The target is an HD/PDEase domain-containing protein from Acinetobacter: MNTENNMDLLSKMIIFATIKHSGQVCKGGQPYILHPLAVMNQVVSIDAKIVAVSHDLLEDTDTTIDDLRTQGCSEQIIQAVVALTKSKNENRIDSAHRVSNNRLACEVKLADVAHNMDLSRLSTITDKDLKRVKEYKMVQLILENAKKNHWNNFQ

The starting design is an 83-residue minibinder: MKKKDRKAVRELALELIEVAKRLKQKSYVKFLEQLIKAGNVDGMEAFFDWYVDVLEDDDDEDNEDDYKEAASLYKKFDKIYNQ

Structure prediction before any mutation:
Amino acid sequence: MNTENNMDLLSKMIIFATIKHSGQVCKGGQPYILHPLAVMNQVVSIDAKIVAVSHDLLEDTDTTIDDLRTQGCSEQIIQAVVALTKSKNENRIDSAHRVSNNRLACEVKLADVAHNMDLSRLSTITDKDLKRVKEYKMVQLILENAKKNHWNNFQ
Amino acid sequence: MKKKDRKAVRELALELIEVAKRLKQKSYVKFLEQLIKAGNVDGMEAFFDWYVDVLEDDDDEDNEDDYKEAASLYKKFDKIYNQ
């Protein structure tokens, strides 16, 4: 699949994710789609942008893996979205260790974590928000360590 | 950070590893060992700050002494780290 086909796919997935997240709001009251778009803008490759805009579809919408295939997502993209999809009984640290084994998912998750750690997006900062920032710092540390040890020579 | 201070924070992190070992938290032990081996003091501080909160929020009363130990270690670590 060449870059031009993936650029068409990126546009398609932006539309698809916008529709699927319609009516959802983030903390702070903004349309939820703005979060995947922000994460998308923090990664470079077209494949990473497709994964970023898609990364909450399996978790937060009725989207299935077959829906992703029907849109044209490659198995590489699908596996990264699956890796980014937290299971109900999984804590954030165990999720980070799983994500650290998938290069594409790891790149997207680092951008996701950085966005979530930006407390300036919130009108009110609670004790729960502060504890979540500490947990995101641990996720970031896990992923950066994995990047250093597993993928340092591939970029 | 001075050489003696780097040694002191490393020793405190090694004591925290013993808390995590008693609680059978193998992945936390392994990750903290990696941070110590790398000399990643900022990572050790982040781990301490996070882990003490985890132990504080734990409902298991059998772990209260472990929480107190970890909190004491972090207080010592933090004093060196923020000097």

The target site is mostly helical. Ile93, Met138, Leu141 and Ile142 offer a nonpolar surface, accompanied by polar and charged residues that include His97, Lys131, Lys134, Glu135 and Asn145. The binder meets it with helices 2 and 3. All structures and binding effects described here are computed predictions, not measurements.

Problem 1. Binder Val29, in helix 2, makes no lasting contact with the target. How does the V29A variant compare with the starting design?

Solution. It comes out ahead in the prediction and becomes the current lead. Ala29 makes no lasting contact either, so contacts do not explain the gain. Alanine suits helices better than beta-branched valine does, which may steady helix 2.

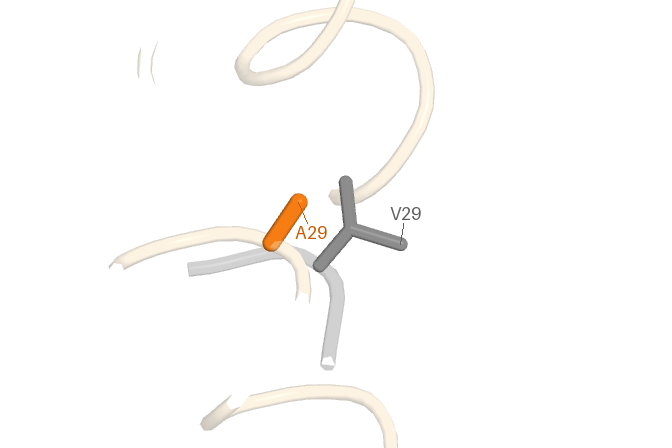
V29A, with the old side chain gray and the new one orange; target residues, blue in close-ups, are too distant to appear here. Here and below, any dashes link polar atoms that lie close in one sampled model; the discussion ignores those that don't recur across predictions.

Problem 2. Binder Trp50, in helix 3, rests against target Ile93, Lys134, Glu135 and Met138. What does W50F do?

Solution. Predicted affinity falls, so Trp50 stays. Phe50 keeps Glu135 and Met138 but loses Ile93 and Lys134. Although binder Ser27 now meets Ile93, the smaller ring probably leaves this surface less well covered.

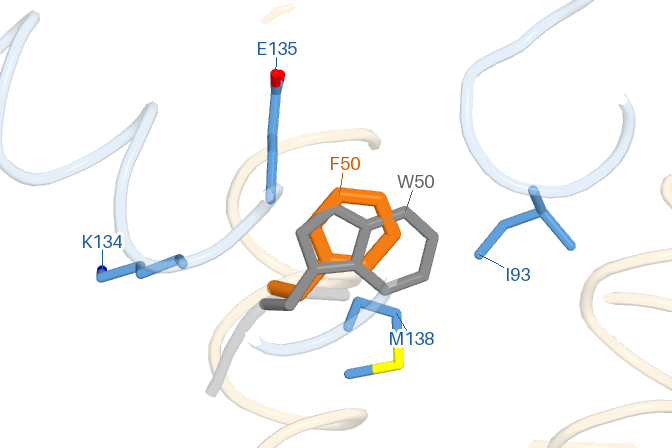
W50F beside target Ile93, Lys134, Glu135 and Met138.

Problem 3. Binder Leu35, in helix 2, lies near target Leu141 without consistently touching it in the current lead. What follows from L35I?

Solution. Predicted binding is essentially unchanged, and Leu35 is retained. Ile35 also lacks a persistent contact, while binder Phe31 loses touch with target Asn145. The two similarly sized nonpolar side chains seem interchangeable here.

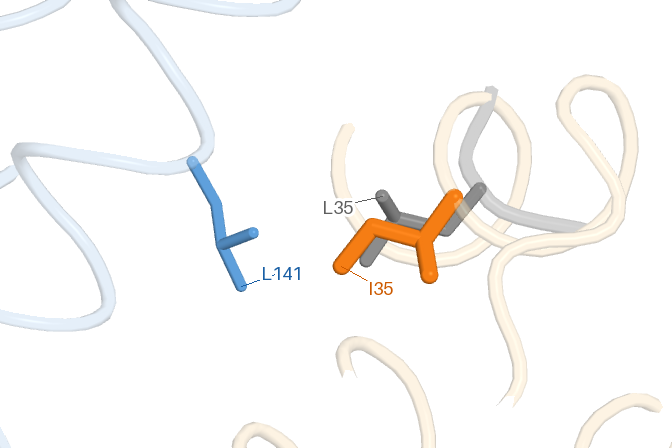
L35I near target Leu141.

Problem 4. Binder Asp57, in helix 3, forms a salt bridge with target Lys131. How does D57W fare?

Solution. The variant is expected to be a weaker binder and is set aside. Trp57 lies against Lys131, but that packing apparently does not repay the loss of the charge pair.

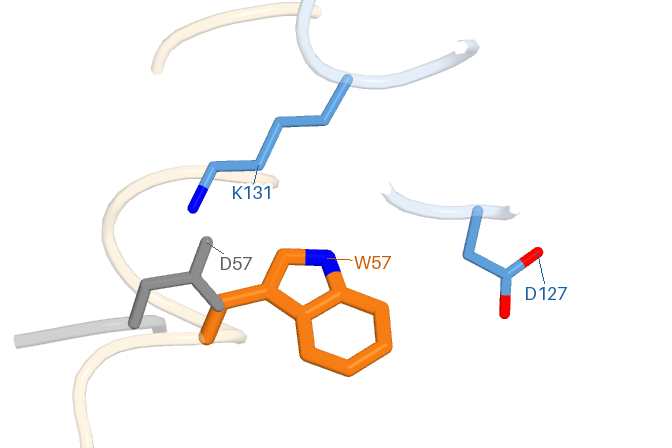
D57W with target Asp127 and Lys131.

Problem 5. Binder Asp53, also in helix 3, sits against target Lys134 and forms a salt bridge with it. What is the effect of D53R?

Solution. Predicted affinity is far lower, and the swap is dropped. The variant cannot be placed reliably on the target, so its contacts are unknown. A plausible cause is repulsion between the positive arginine and target Lys131 and Lys134.

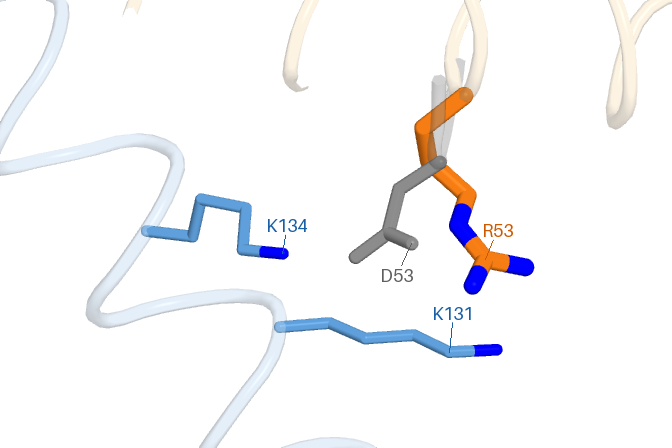
D53R with target Lys131 and Lys134.

Problem 6. D53Y replaces the same binder aspartate, the partner of target Lys134, with a neutral aromatic residue. How does this variant compare with the current lead?

Solution. It comes out behind in the prediction, and Asp53 remains. Tyr53 touches Lys131 and Lys134 without a salt bridge. The bulky ring may be a poor fit among these charged side chains.

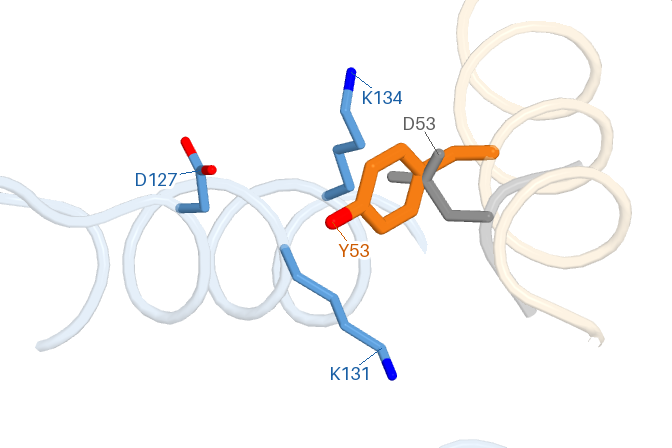
D53Y beside target Asp127, Lys131 and Lys134.

Problem 7. Binder Ser27, in helix 2, only grazes target Asp94 and His97. What happens with S27W?

Solution. Predicted affinity is about level, so Ser27 is kept. Trp27 reaches target Ile93, His97 and Ile142, yet the added contact brings no clear benefit. The cost of accommodating the large ring may offset its packing.

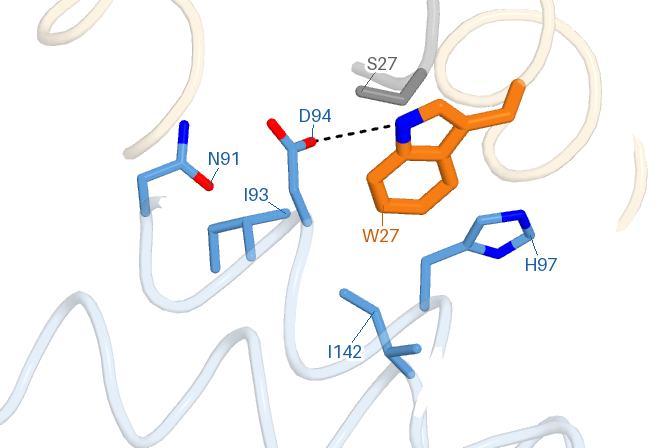
S27W among target Asn91, Ile93, Asp94, His97 and Ile142.

Problem 8. Binder Asp53 still pairs with target Lys134. What comes of D53Q, which puts a neutral amide there?

Solution. Predicted binding is roughly unchanged, and the current lead stands. Gln53 gives up the salt bridge and rests against target Lys131. Taken together, the swaps at 53 suggest that negative charge is dispensable if the replacement is polar, neutral and modest in size.

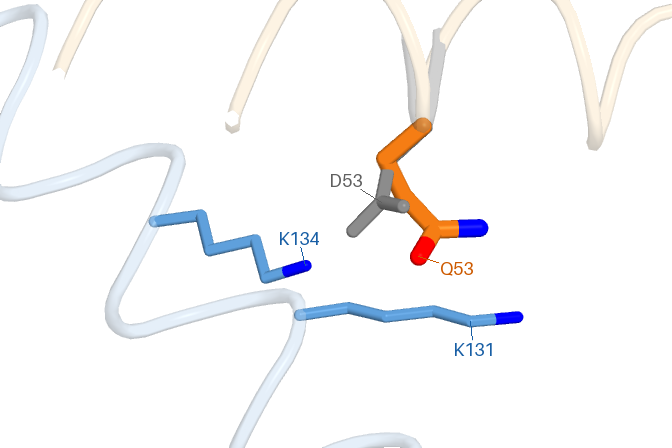
D53Q with target Lys131 and Lys134.

Problem 9. Binder Gln34, in helix 2, hydrogen-bonds to target Asn145. How does Q34M affect the design?

Solution. Predicted affinity rises, and Q34M joins V29A in the current lead. Met34 packs against Asn145 in place of the hydrogen bond, while binder Phe31 trades its contact with Asn145 for one with target Ile93. Water competes for surface hydrogen bonds, so a side chain with more nonpolar surface may be worth more beside this hydrophobic patch.

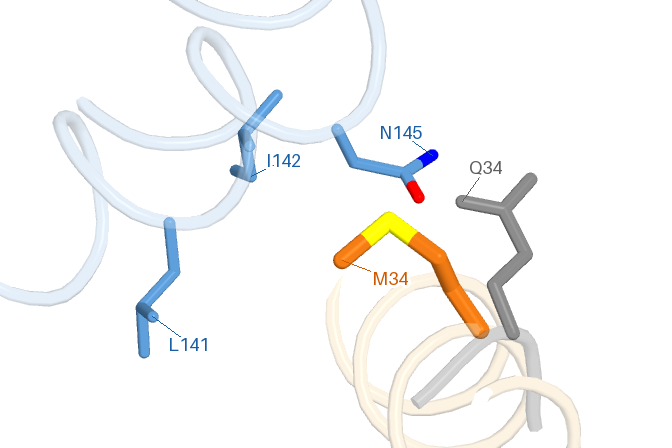
Q34M beside target Leu141, Ile142 and Asn145.

Problem 10. Binder Phe31, in helix 2, now contacts target Ile93, Met138, Leu141 and Ile142. What results when F31Y adds a hydroxyl?

Solution. Predicted binding is greatly reduced, and the swap is discarded. Tyr31 keeps Met138 and Ile142 and hydrogen-bonds to the Ile142 backbone, but loses Ile93 and Leu141. Both it and binder Met34 now touch target Phe154. Satisfying the hydroxyl may pull the ring away from its nonpolar seat.

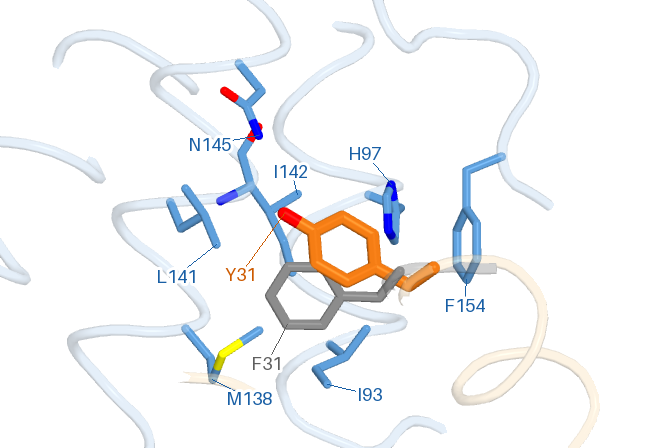
F31Y among target residues including Ile93, Met138, Leu141, Ile142 and Phe154.

Problem 11. Binder Leu35 still has no persistent partner on the target. What does L35P do at this helix 2 position?

Solution. The variant comes out far behind in the prediction, so Leu35 stays. No dependable model of the complex emerges. Proline lacks the backbone NH that helical hydrogen bonding needs, and since isoleucine is tolerated, distortion of helix 2 is the likely cause.

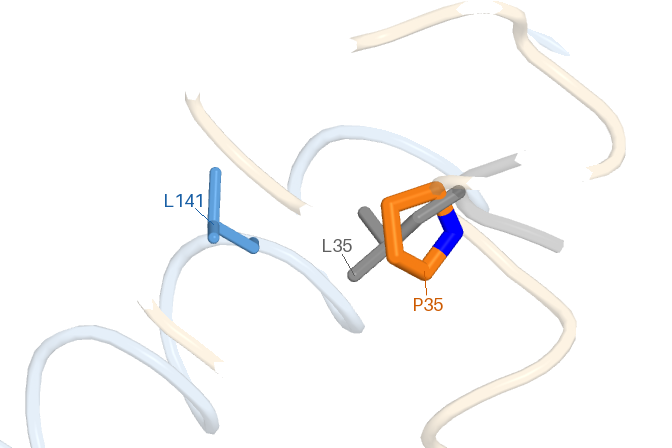
L35P near target Leu141.

Problem 12. F31L replaces the binder ring that lies against target Ile93, Met138, Leu141 and Ile142 with a smaller aliphatic side chain. How does it fare?

Solution. Predicted affinity is much higher, making this variant the current lead. Leu31 touches only Met138 and Ile142, but binder Ser27 now settles against target Ile93 and Asp94 and makes a backbone hydrogen bond with His97. Leucine may let helix 2 seat more snugly than either aromatic ring allows.

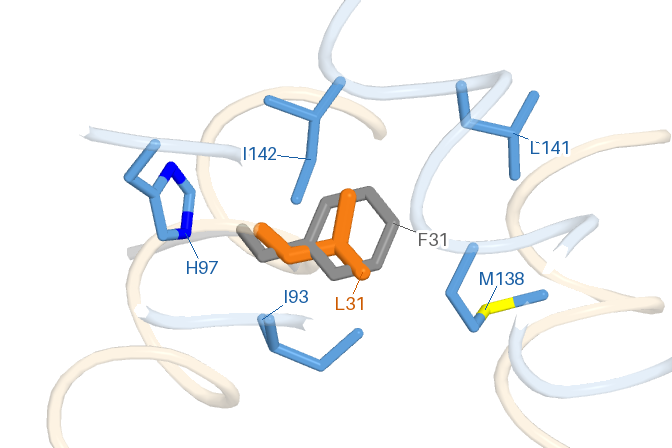
F31L with target Ile93, His97, Met138, Leu141 and Ile142.

Problem 13. Binder Glu11 sits in helix 1, away from the target. What is the effect of E11D?

Solution. Predicted affinity holds about steady, and Glu11 is retained. Asp11 keeps the negative charge and likewise has no target partner, which probably leaves the interface undisturbed.

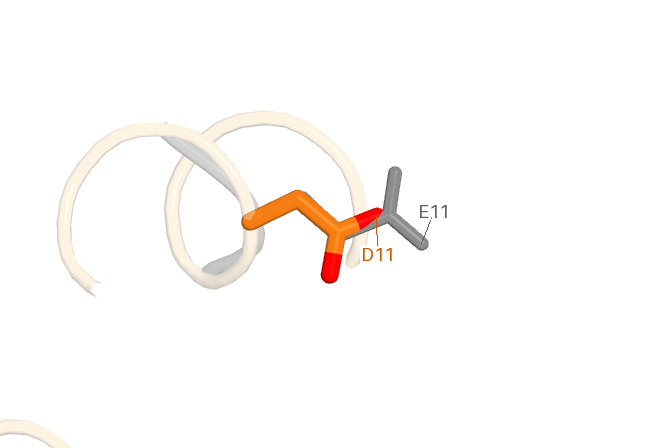
E11D, with no target residue near enough to be drawn.

Problem 14. In the current lead, binder Trp50 contacts target Ile93, Lys134, Glu135 and Met138, and also hydrogen-bonds to Glu135. What happens with W50I?

Solution. Predicted affinity falls steeply, and Trp50 is kept. Ile50 touches only target Lys137 and Met138, and the binder shifts position. Binder Tyr28 gains contact with Met138, while binder Leu35 touches target Asn145 and binder Asn40 hydrogen-bonds to it. However, binder Ser27 loses target Asp94 and its hydrogen bond with His97, and Tyr28 loses its hydrogen bond to target Asn91. Together with W50F, this suggests that the broad indole ring anchors the binder's orientation.

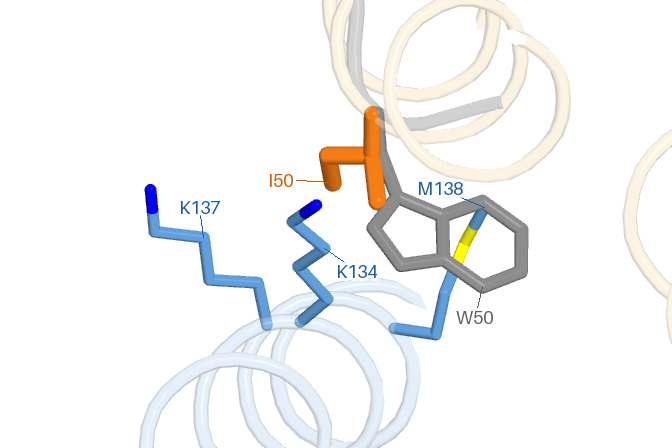
W50I, with the old binder laid onto the new pose, beside target Lys134, Lys137 and Met138.

Problem 15. Binder Met34 now rests against target Ile142 and Asn145. How does M34Y compare?

Solution. The two are about even in the prediction, so Met34 remains. Tyr34 keeps Asn145 and exchanges Ile142 for target His97. This position seems able to use either of two packing arrangements.

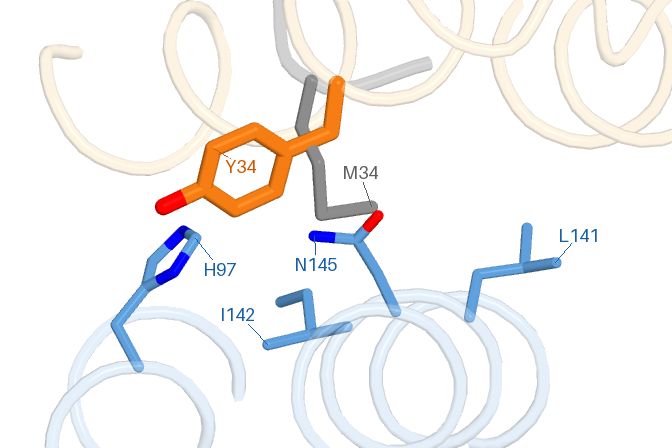
M34Y with target His97, Leu141, Ile142 and Asn145.

Problem 16. Binder Phe47, in helix 3, leans on target Met138. What follows from F47L?

Solution. Predicted binding is reduced, and Phe47 stays. Leu47 still touches Met138, but binder Trp50 loses its hydrogen bond to target Glu135. The phenyl ring may help orient that tryptophan, one helical turn away.

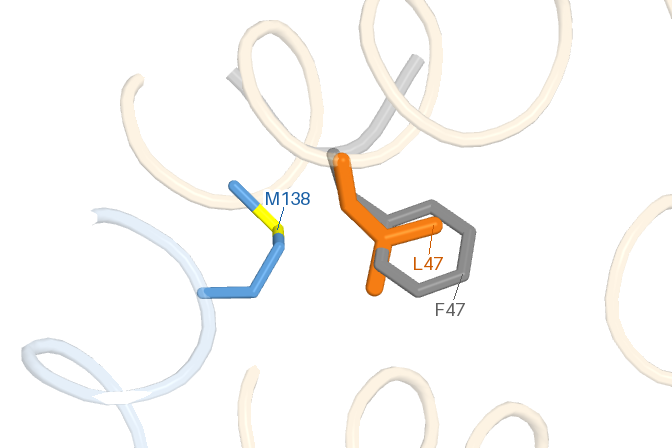
F47L beside target Met138.

The best design overall carries V29A, F31L and Q34M and is expected to be a much stronger binder than the start: MKKKDRKAVRELALELIEVAKRLKQKSYAKLLEMLIKAGNVDGMEAFFDWYVDVLEDDDDEDNEDDYKEAASLYKKFDKIYNQ

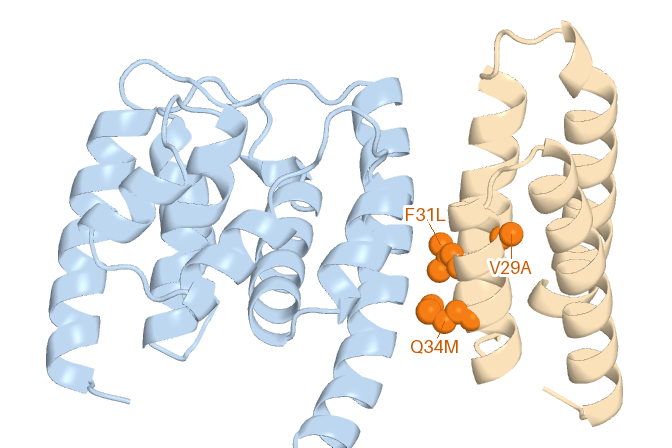
The whole final complex, with the target pale blue, the binder pale orange and the side chains changed by V29A, F31L and Q34M as orange spheres.

For this target, the predictions favor a binder that covers the nonpolar surface around Ile93, Met138 and Ile142 with well-sized side chains. On binder helix 3, that means tryptophan at 50 and phenylalanine at 47, where every smaller replacement tried loses ground. On helix 2, it means leucine at 31, methionine or tyrosine at 34, and alanine at 29, outside the interface. The same phenylalanine-to-leucine swap thus helps at 31 and hurts at 47, so size must be judged position by position.

Facing target Lys131 and Lys134, the predictions favor aspartate at binder position 57 and aspartate or glutamine at 53. Binder Asp49 also pairs with Lys134, though no variant tests it. The predictions argue against arginine at 53, bulky aromatics at 53 or 57, tyrosine at 31, a smaller side chain at 50 and proline at 35 within helix 2.